# A minibinder for a Marinobacter DUF4224 domain-containing protein

The binder covers a largely helical surface of its target, a DUF4224 domain-containing protein from Marinobacter. Leucine and isoleucine side chains form a hydrophobic patch edged by acidic residues, and the binder's third helix lies across it. Its first helix meets the target's C-terminal segment, and its fourth reaches a glycine-containing stretch beside the patch.

Target sequence: MMFLTKDEVAILTGKSRRTQQKQVLEAAGIRYLENGIGELVVSRAHVEQKLGGREETTISGTTPNFEALRNAS

Starting binder: SDDYKDEILKAYKKGGASDKDLTKVIAKQMRKAKKKHPGNKEKARILALRVQIFARQLPGKAKVAKEAWKRVN

A model of the two together, with the target as the first chain:
Amino acid sequence: MMFLTKDEVAILTGKSRRTQQKQVLEAAGIRYLENGIGELVVSRAHVEQKLGGREETTISGTTPNFEALRNAS
Amino acid sequence: SDDYKDEILKAYKKGGASDKDLTKVIAKQMRKAKKKHPGNKEKARILALRVQIFARQLPGKAKVAKEAWKRVN
């Protein structure tokens, strides 16, 4: 499928509520759209390219707030 | 459900831990996550990407997380 299903978005983010799912996607740098009825539209290819490709995510800092990271991810 | 975060953080915080050791721990967590959907390759892959979302946000470890992903997929 070109887009993640609703169930796959819940699995990817580990969250059941759309507001929480959006927060995880944004923190991970994953693009998404909301359609006219509030459903999240997430490209499978984009997710795999972003997370599995060669593109780097740069995070500055040497001592993160691990609890915040644990909760946001 | 969040056991992979604790295991990865423990390995990350361990003094003297090499990128090689951290890669092994992350890959192990990805394989463990995939086993939760043994009959569905797409969902198993999504569960491994969920681990990647967390691991790539560790400071300085995006390449380590991508290496772990490549080993598993």
């Amino acid at each position: 499928m070109m887009f993640l299903t609703k169930d796959e978005v819940a699995i990817l983010t580990g969250k059941s509520r759309r507001t929480q799912q959006k927060q995880v996607l944004e923190a991970a740098g994953i693009r998404y759209l909301e359609n006219g009825i509030g459903e999240l539209v997430v490209s499978r290819a984009h997710v795999e390219q972003k997370l599995g490709g060669r593109e780097e995510t740069t995070i500055s800092g040497t001592t993160p707030n691990f609890e915040a990271l644990r909760n946001a991810s | 459900s969040d056991d992979y975060k604790d295991e990865i953080l423990k390995a990350y915080k361990k003094g003297g831990a090499s990128d090689k050791d951290l890669t092994k721990v992350i890959a192990k967590q990805m394989r463990k996550a995939k086993k939760k959907h043994p009959g569905n390759k797409e969902k198993a892959r999504i569960l491994a990407l969920r681990v990647q979302i967390f691991a790539r946000q560790l400071p300085g470890k995006a390449k380590v997380a991508k290496e772990a992903w490549k080993r598993v997929n």

All structures and effects described here come from computation, not experiment.

## Q57K/K66T

In the starting binder, Q57 (helix 3) touches target L69 and hydrogen-bonds to S73, while K66 (helix 4) hydrogen-bonds to the target backbone at G53 and E55. Taken as a pair, the substitutions are predicted to favor binding, and both are kept. K57 retains target L69, adds A27 and bonds to the A72 backbone, whereas T66 only grazes the target. Binder R56 loses both a backbone bond and a like-charge approach to target K50. Either substitution could account for the gain.

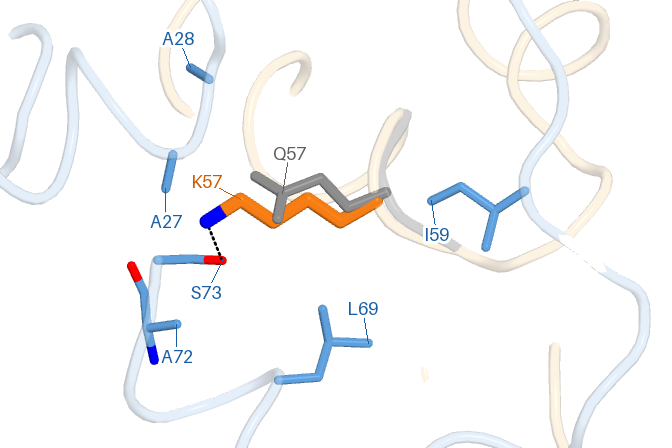
Q57K, with the old side chain in gray, the new in orange, and target residues including A27, L69, A72 and S73 in blue. Each close-up shows one of several predicted models, with close polar atoms joined by dashes; a bond that most other predictions lack is treated as absent in the text.

## R56P

Binder R56, in helix 3, rests against target L51. With R56P, predicted binding comes out far weaker than for the best design so far. The mutant cannot be placed reliably on the target, plausibly because proline disrupts the helix.

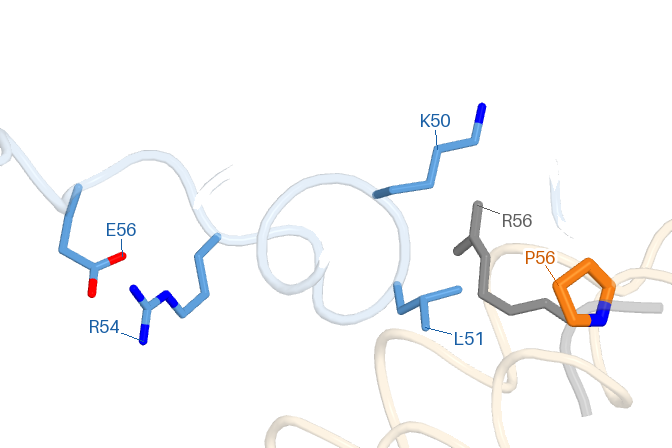
R56P beside target K50, L51, R54 and E56.

## K13E/R45Y

Binder K13 (helix 1) touches target F66, and binder R45 (helix 3) forms a salt bridge with target E48. Judged against the best design so far, K13E/R45Y greatly diminishes predicted binding. No dependable complex emerges. Removing the salt bridge may contribute, but the two effects cannot be separated.

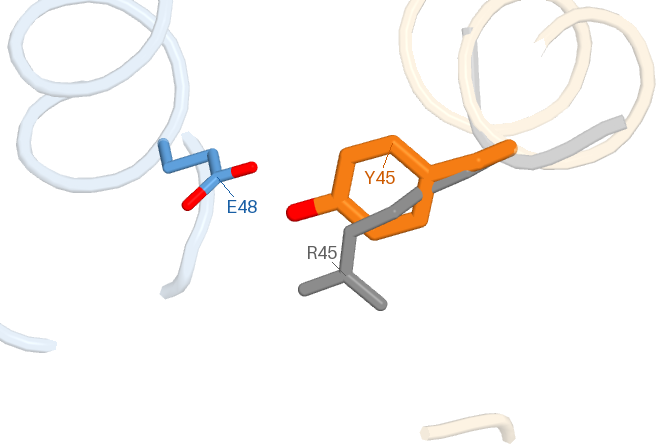
R45Y beside target E48.

## P59Y

Binder P59, in the loop after helix 3, lies against target I59 and P64. Taken on its own, P59Y appears to disfavor binding strongly in the model. The tyrosine finds no lasting partner, and binder K57 no longer rests on target A27 and L69. The compact, rigid proline may help position the end of the helix.

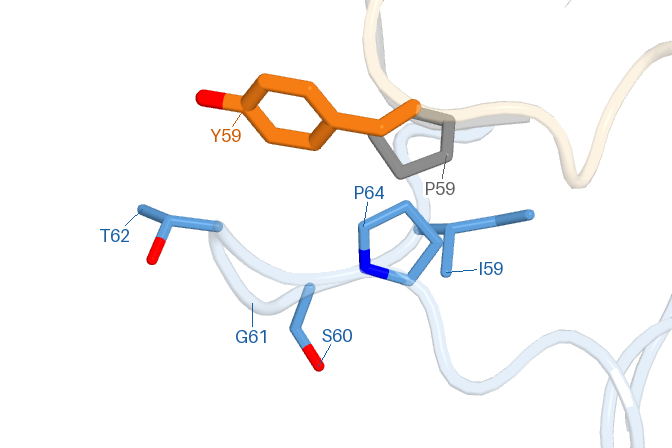
P59Y along the target stretch from I59 to P64.

## R45Y/T66Y

Binder R45 pairs with target E48, while binder T66 skims target G52, R54 and E55. With R45Y/T66Y, computed binding comes out far weaker, and the binding mode is uncertain. Both mutants containing R45Y fare badly, suggesting that the salt bridge matters, though neither isolates it.

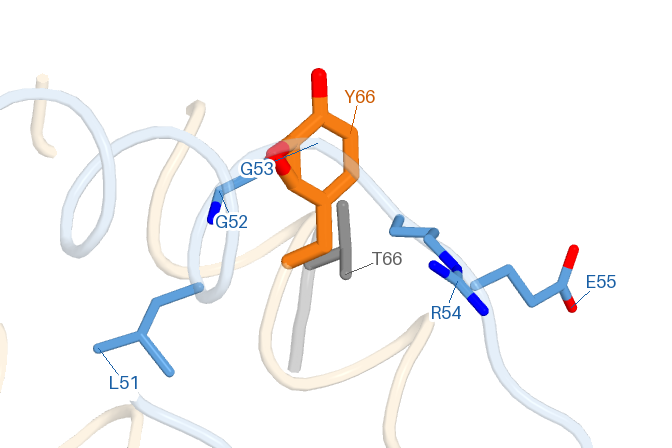
T66Y beside target residues L51 to E55.

## L47A

Binder L47, in helix 3, contacts target I11. Judged against the best design so far, L47A improves predicted binding and is carried forward. Alanine hardly reaches I11, but binder loop residue H37 now settles against it. The smaller side chain may make room for this arrangement.

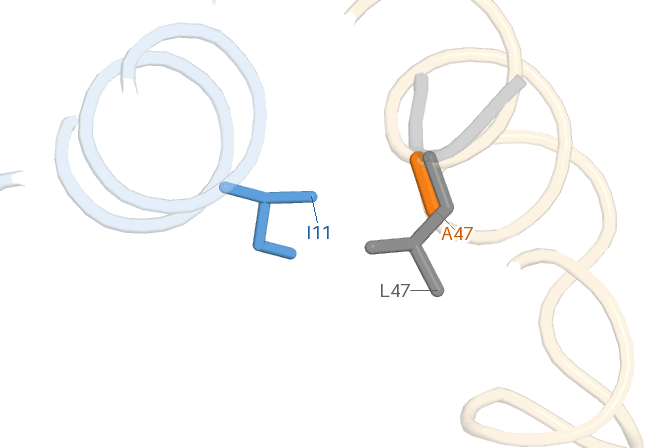
L47A beside target I11.

## N40S

Binder N40 sits in a loop with no persistent target contact. By itself, N40S is predicted to be binding-neutral and is not kept. Serine also stays clear of the target, and a regained bond from binder R56 to the target K50 backbone brings no evident benefit.

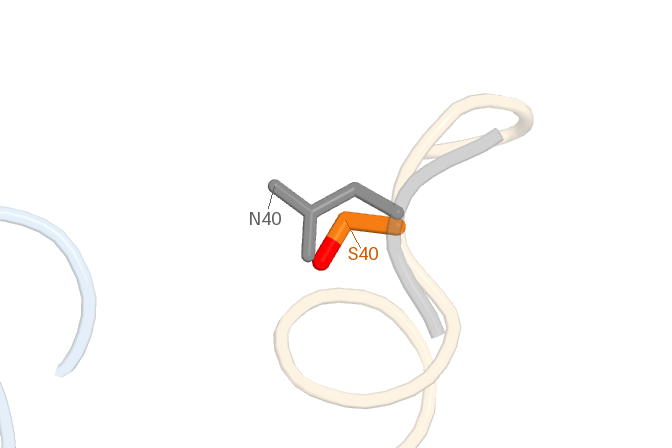
N40S, with no target residue near enough to draw.

## K57F/K70M

Binder K57 touches target L69, while binder K70 (helix 4) has no regular partner. With K57F/K70M, modelled binding comes out much weaker than for the best design so far. F57 reaches target A28, P64 and L69, and M70 brushes target R54. However, binder D6 loses its salt bridge to target R70, and binder Y12 and K13 leave target F66. The new packing may come at the expense of helix 1.

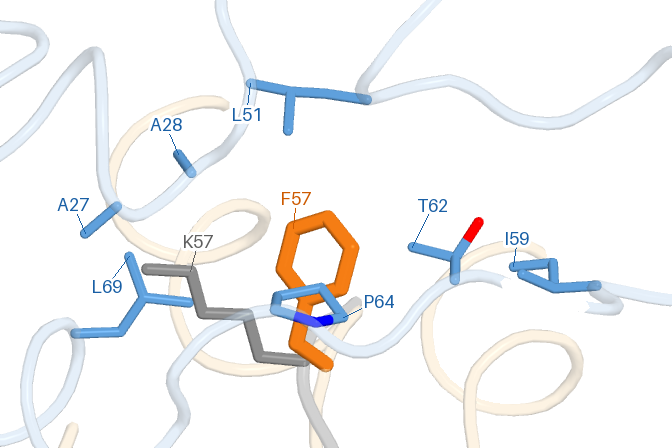
K57F among target residues including A28, P64 and L69.

## E42L

Binder E42, in helix 3, lies near the like-charged target E8 and forms a salt bridge with target R44. Against the best design so far, E42L sharply diminishes predicted binding. No trustworthy placement is found. The salt bridge may be worth more than relief from the repulsion.

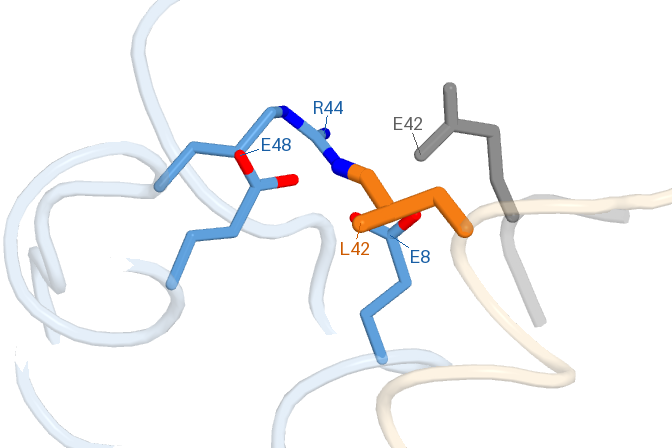
E42L near target E8, R44 and E48.

## L9M

Binder L9, in helix 1, leans on target F66. Taken alone, L9M appears binding-neutral in the model and is set aside. Methionine holds no stable contact, and binder K5, K13 and F54 lose packing against target R70, F66 and S73, respectively. The contacts do not explain why this costs so little.

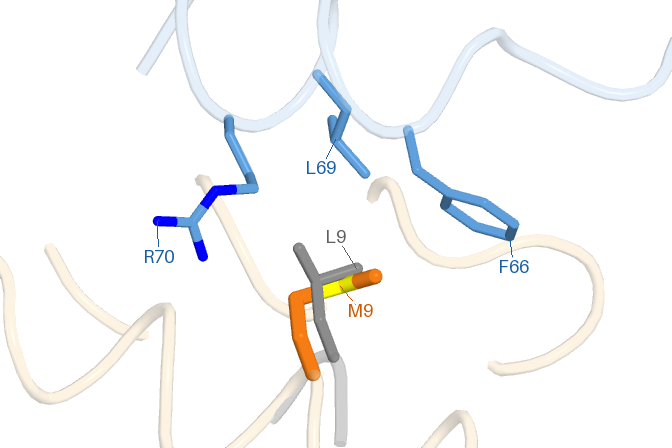
L9M near target F66, L69 and R70.

## Y12L/R50M

Binder Y12 (helix 1) touches target F66, and binder R50 (helix 3) lies over target L12 and G14. With Y12L/R50M, predicted binding comes out far weaker. The complex is poorly defined, and losing either the aromatic ring or the arginine could be responsible.

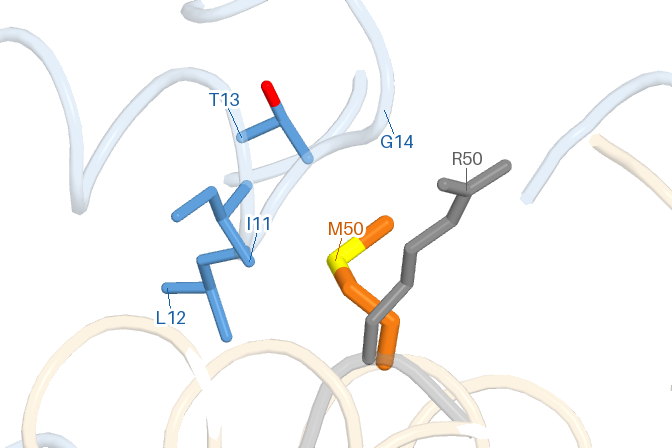
R50M, laid onto the earlier design's pose, beside target I11 to G14.

## D2S/K70R

Binder D2, near the N-terminus, just reaches target R70, and binder K70 has no steady partner. Judged against the best design so far, D2S/K70R leaves predicted binding about the same and is not retained. Neither new residue engages the target consistently, which fits their peripheral positions.

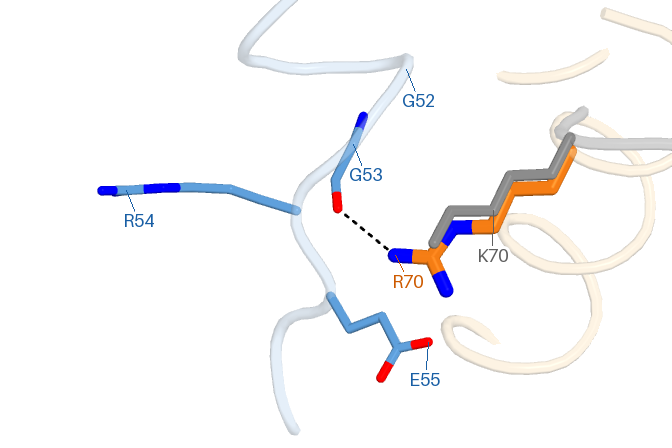
K70R near target G52 to E55.

## L9V/L58S

Binder L9 contacts target F66, and binder loop residue L58 grazes target L69. Together, the substitutions are predicted to disfavor binding. V9 touches target F66 and R70, but S58 loses touch, and binder K5, R45 and F54 lose packing on target R70, E48 and S73, respectively. The smaller side chains may support the interface less well.

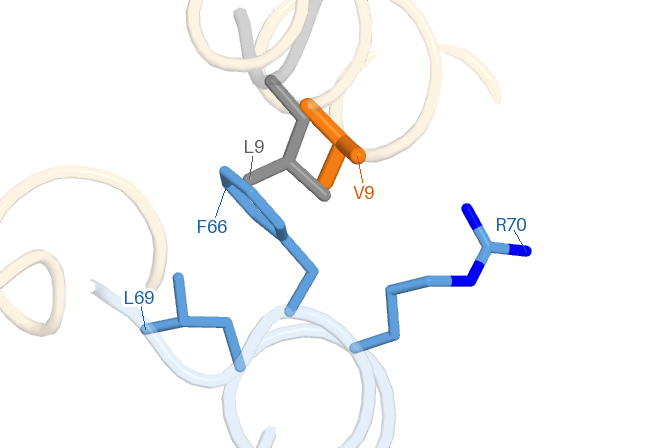
L9V near target F66, L69 and R70.

## K5S/R50P

Binder K5 (helix 1) hydrogen-bonds to the target backbone at R70 and S73, and binder R50 covers target L12 and G14. With K5S/R50P, computed binding comes out far weaker than for the best design so far. No convincing complex forms in the model. Proline in the middle of helix 3 is a likely cause, though shortening K5 may also matter.

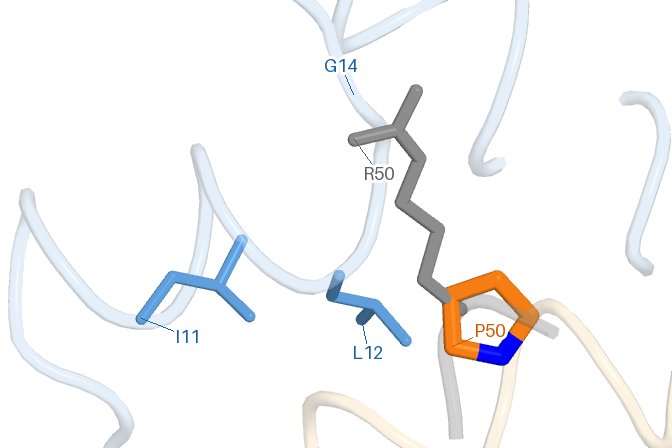
R50P beside target I11, L12 and G14.

## K57T

Binder K57 rests on target L69. Relative to the best design so far, K57T confers no appreciable change in predicted binding, so lysine stays. Threonine makes no lasting contact, the binder shifts, and its K5 loses the backbone bonds to target R70 and S73. These contacts seem dispensable in the shifted arrangement.

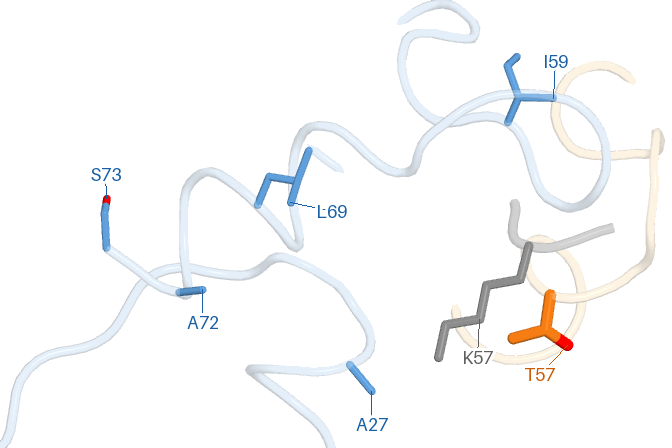
K57T near target A27, I59, L69, A72 and S73.

## Q52L/T66L

Binder Q52 (helix 3) touches target L51 and bonds to its backbone, while binder T66 skims target G53 and R54. Taken as a pair, Q52L/T66L is predicted to favor binding and is kept. L52 stays against target L51, L66 lies on target G52 and E55, and binder R56 now bonds to the L51 backbone. The leucines may bury this surface better, since glycine leaves the backbone accessible, but neither can be credited alone.

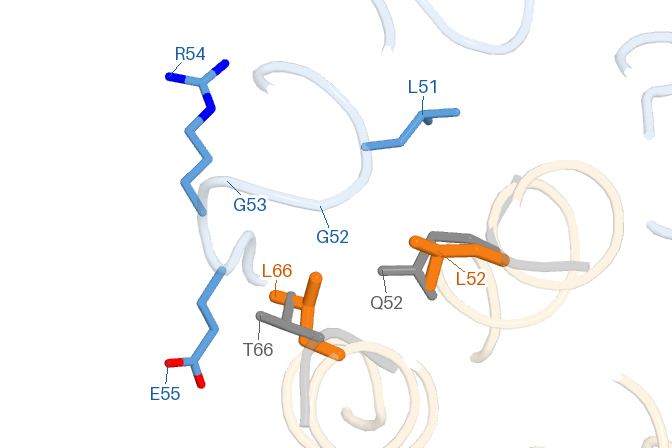
Q52L and T66L beside target L51 to E55.

## D2E/L49G

Binder D2 lightly touches target R70, and binder L49 (helix 3) sits against target L51. Judged against the best design so far, D2E/L49G greatly diminishes predicted binding. The binder docks differently, with E2 unengaged and G49 only brushing target I11 and L12. Glycine removes a hydrophobic side chain and tends to destabilize helices, making L49G the likelier cause.

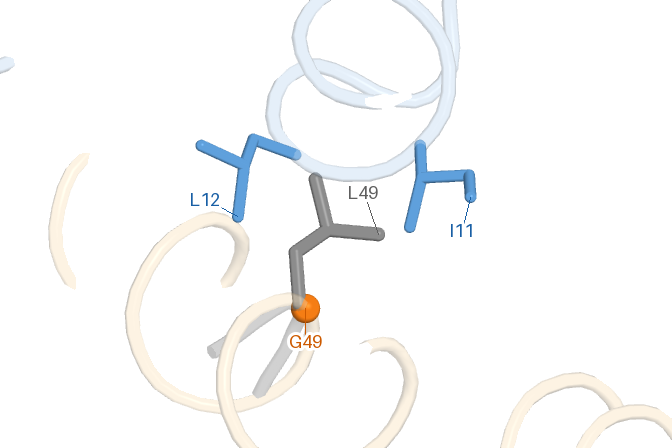
L49G near target I11 and L12, with the old binder laid onto the new pose.

## L47A/Q52L/Q57K/K66L

The best design overall carries these four substitutions. It is predicted to bind far better than the starting binder, with a confidently modelled interface.

Final binder: SDDYKDEILKAYKKGGASDKDLTKVIAKQMRKAKKKHPGNKEKARIAALRVLIFARKLPGKAKVALEAWKRVN

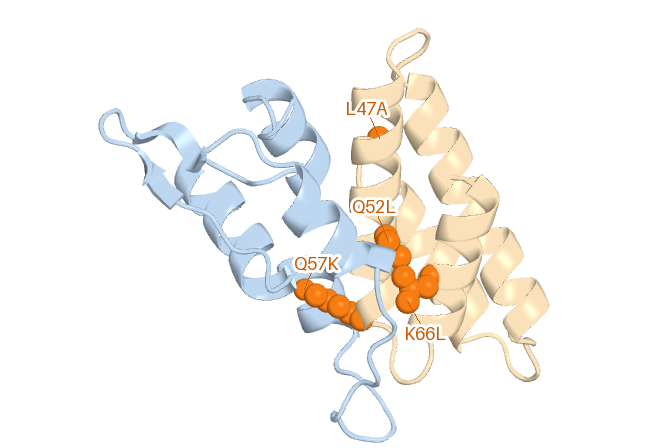
The final complex, with the target in pale blue, the binder in pale orange and the substituted side chains as orange spheres.

The predictions favor an intact helix 3 that presents hydrophobic I46, L49, L52 and I53 to the patch around target I11, L12 and L51, with R50 and R56 alongside. At the rim, they favor charged residues: binder K43 and R45 pair with target D7 and E48, and glutamate outperforms leucine at binder position 42. The target's C-terminal segment is held by binder K5, D6, L9, Y12, K13 and F54, although some of these contacts can be lost at little predicted cost.

Elsewhere on the binder, the predictions prefer a small alanine at 47, proline at 59, and leucines at 52 and 66 as a pair, while 57 accepts lysine or threonine. They argue against proline or glycine within helix 3 and tyrosine at 59. Aromatic residues at 45, 57 and 66 also look unfavorable, though that evidence comes only from double mutants.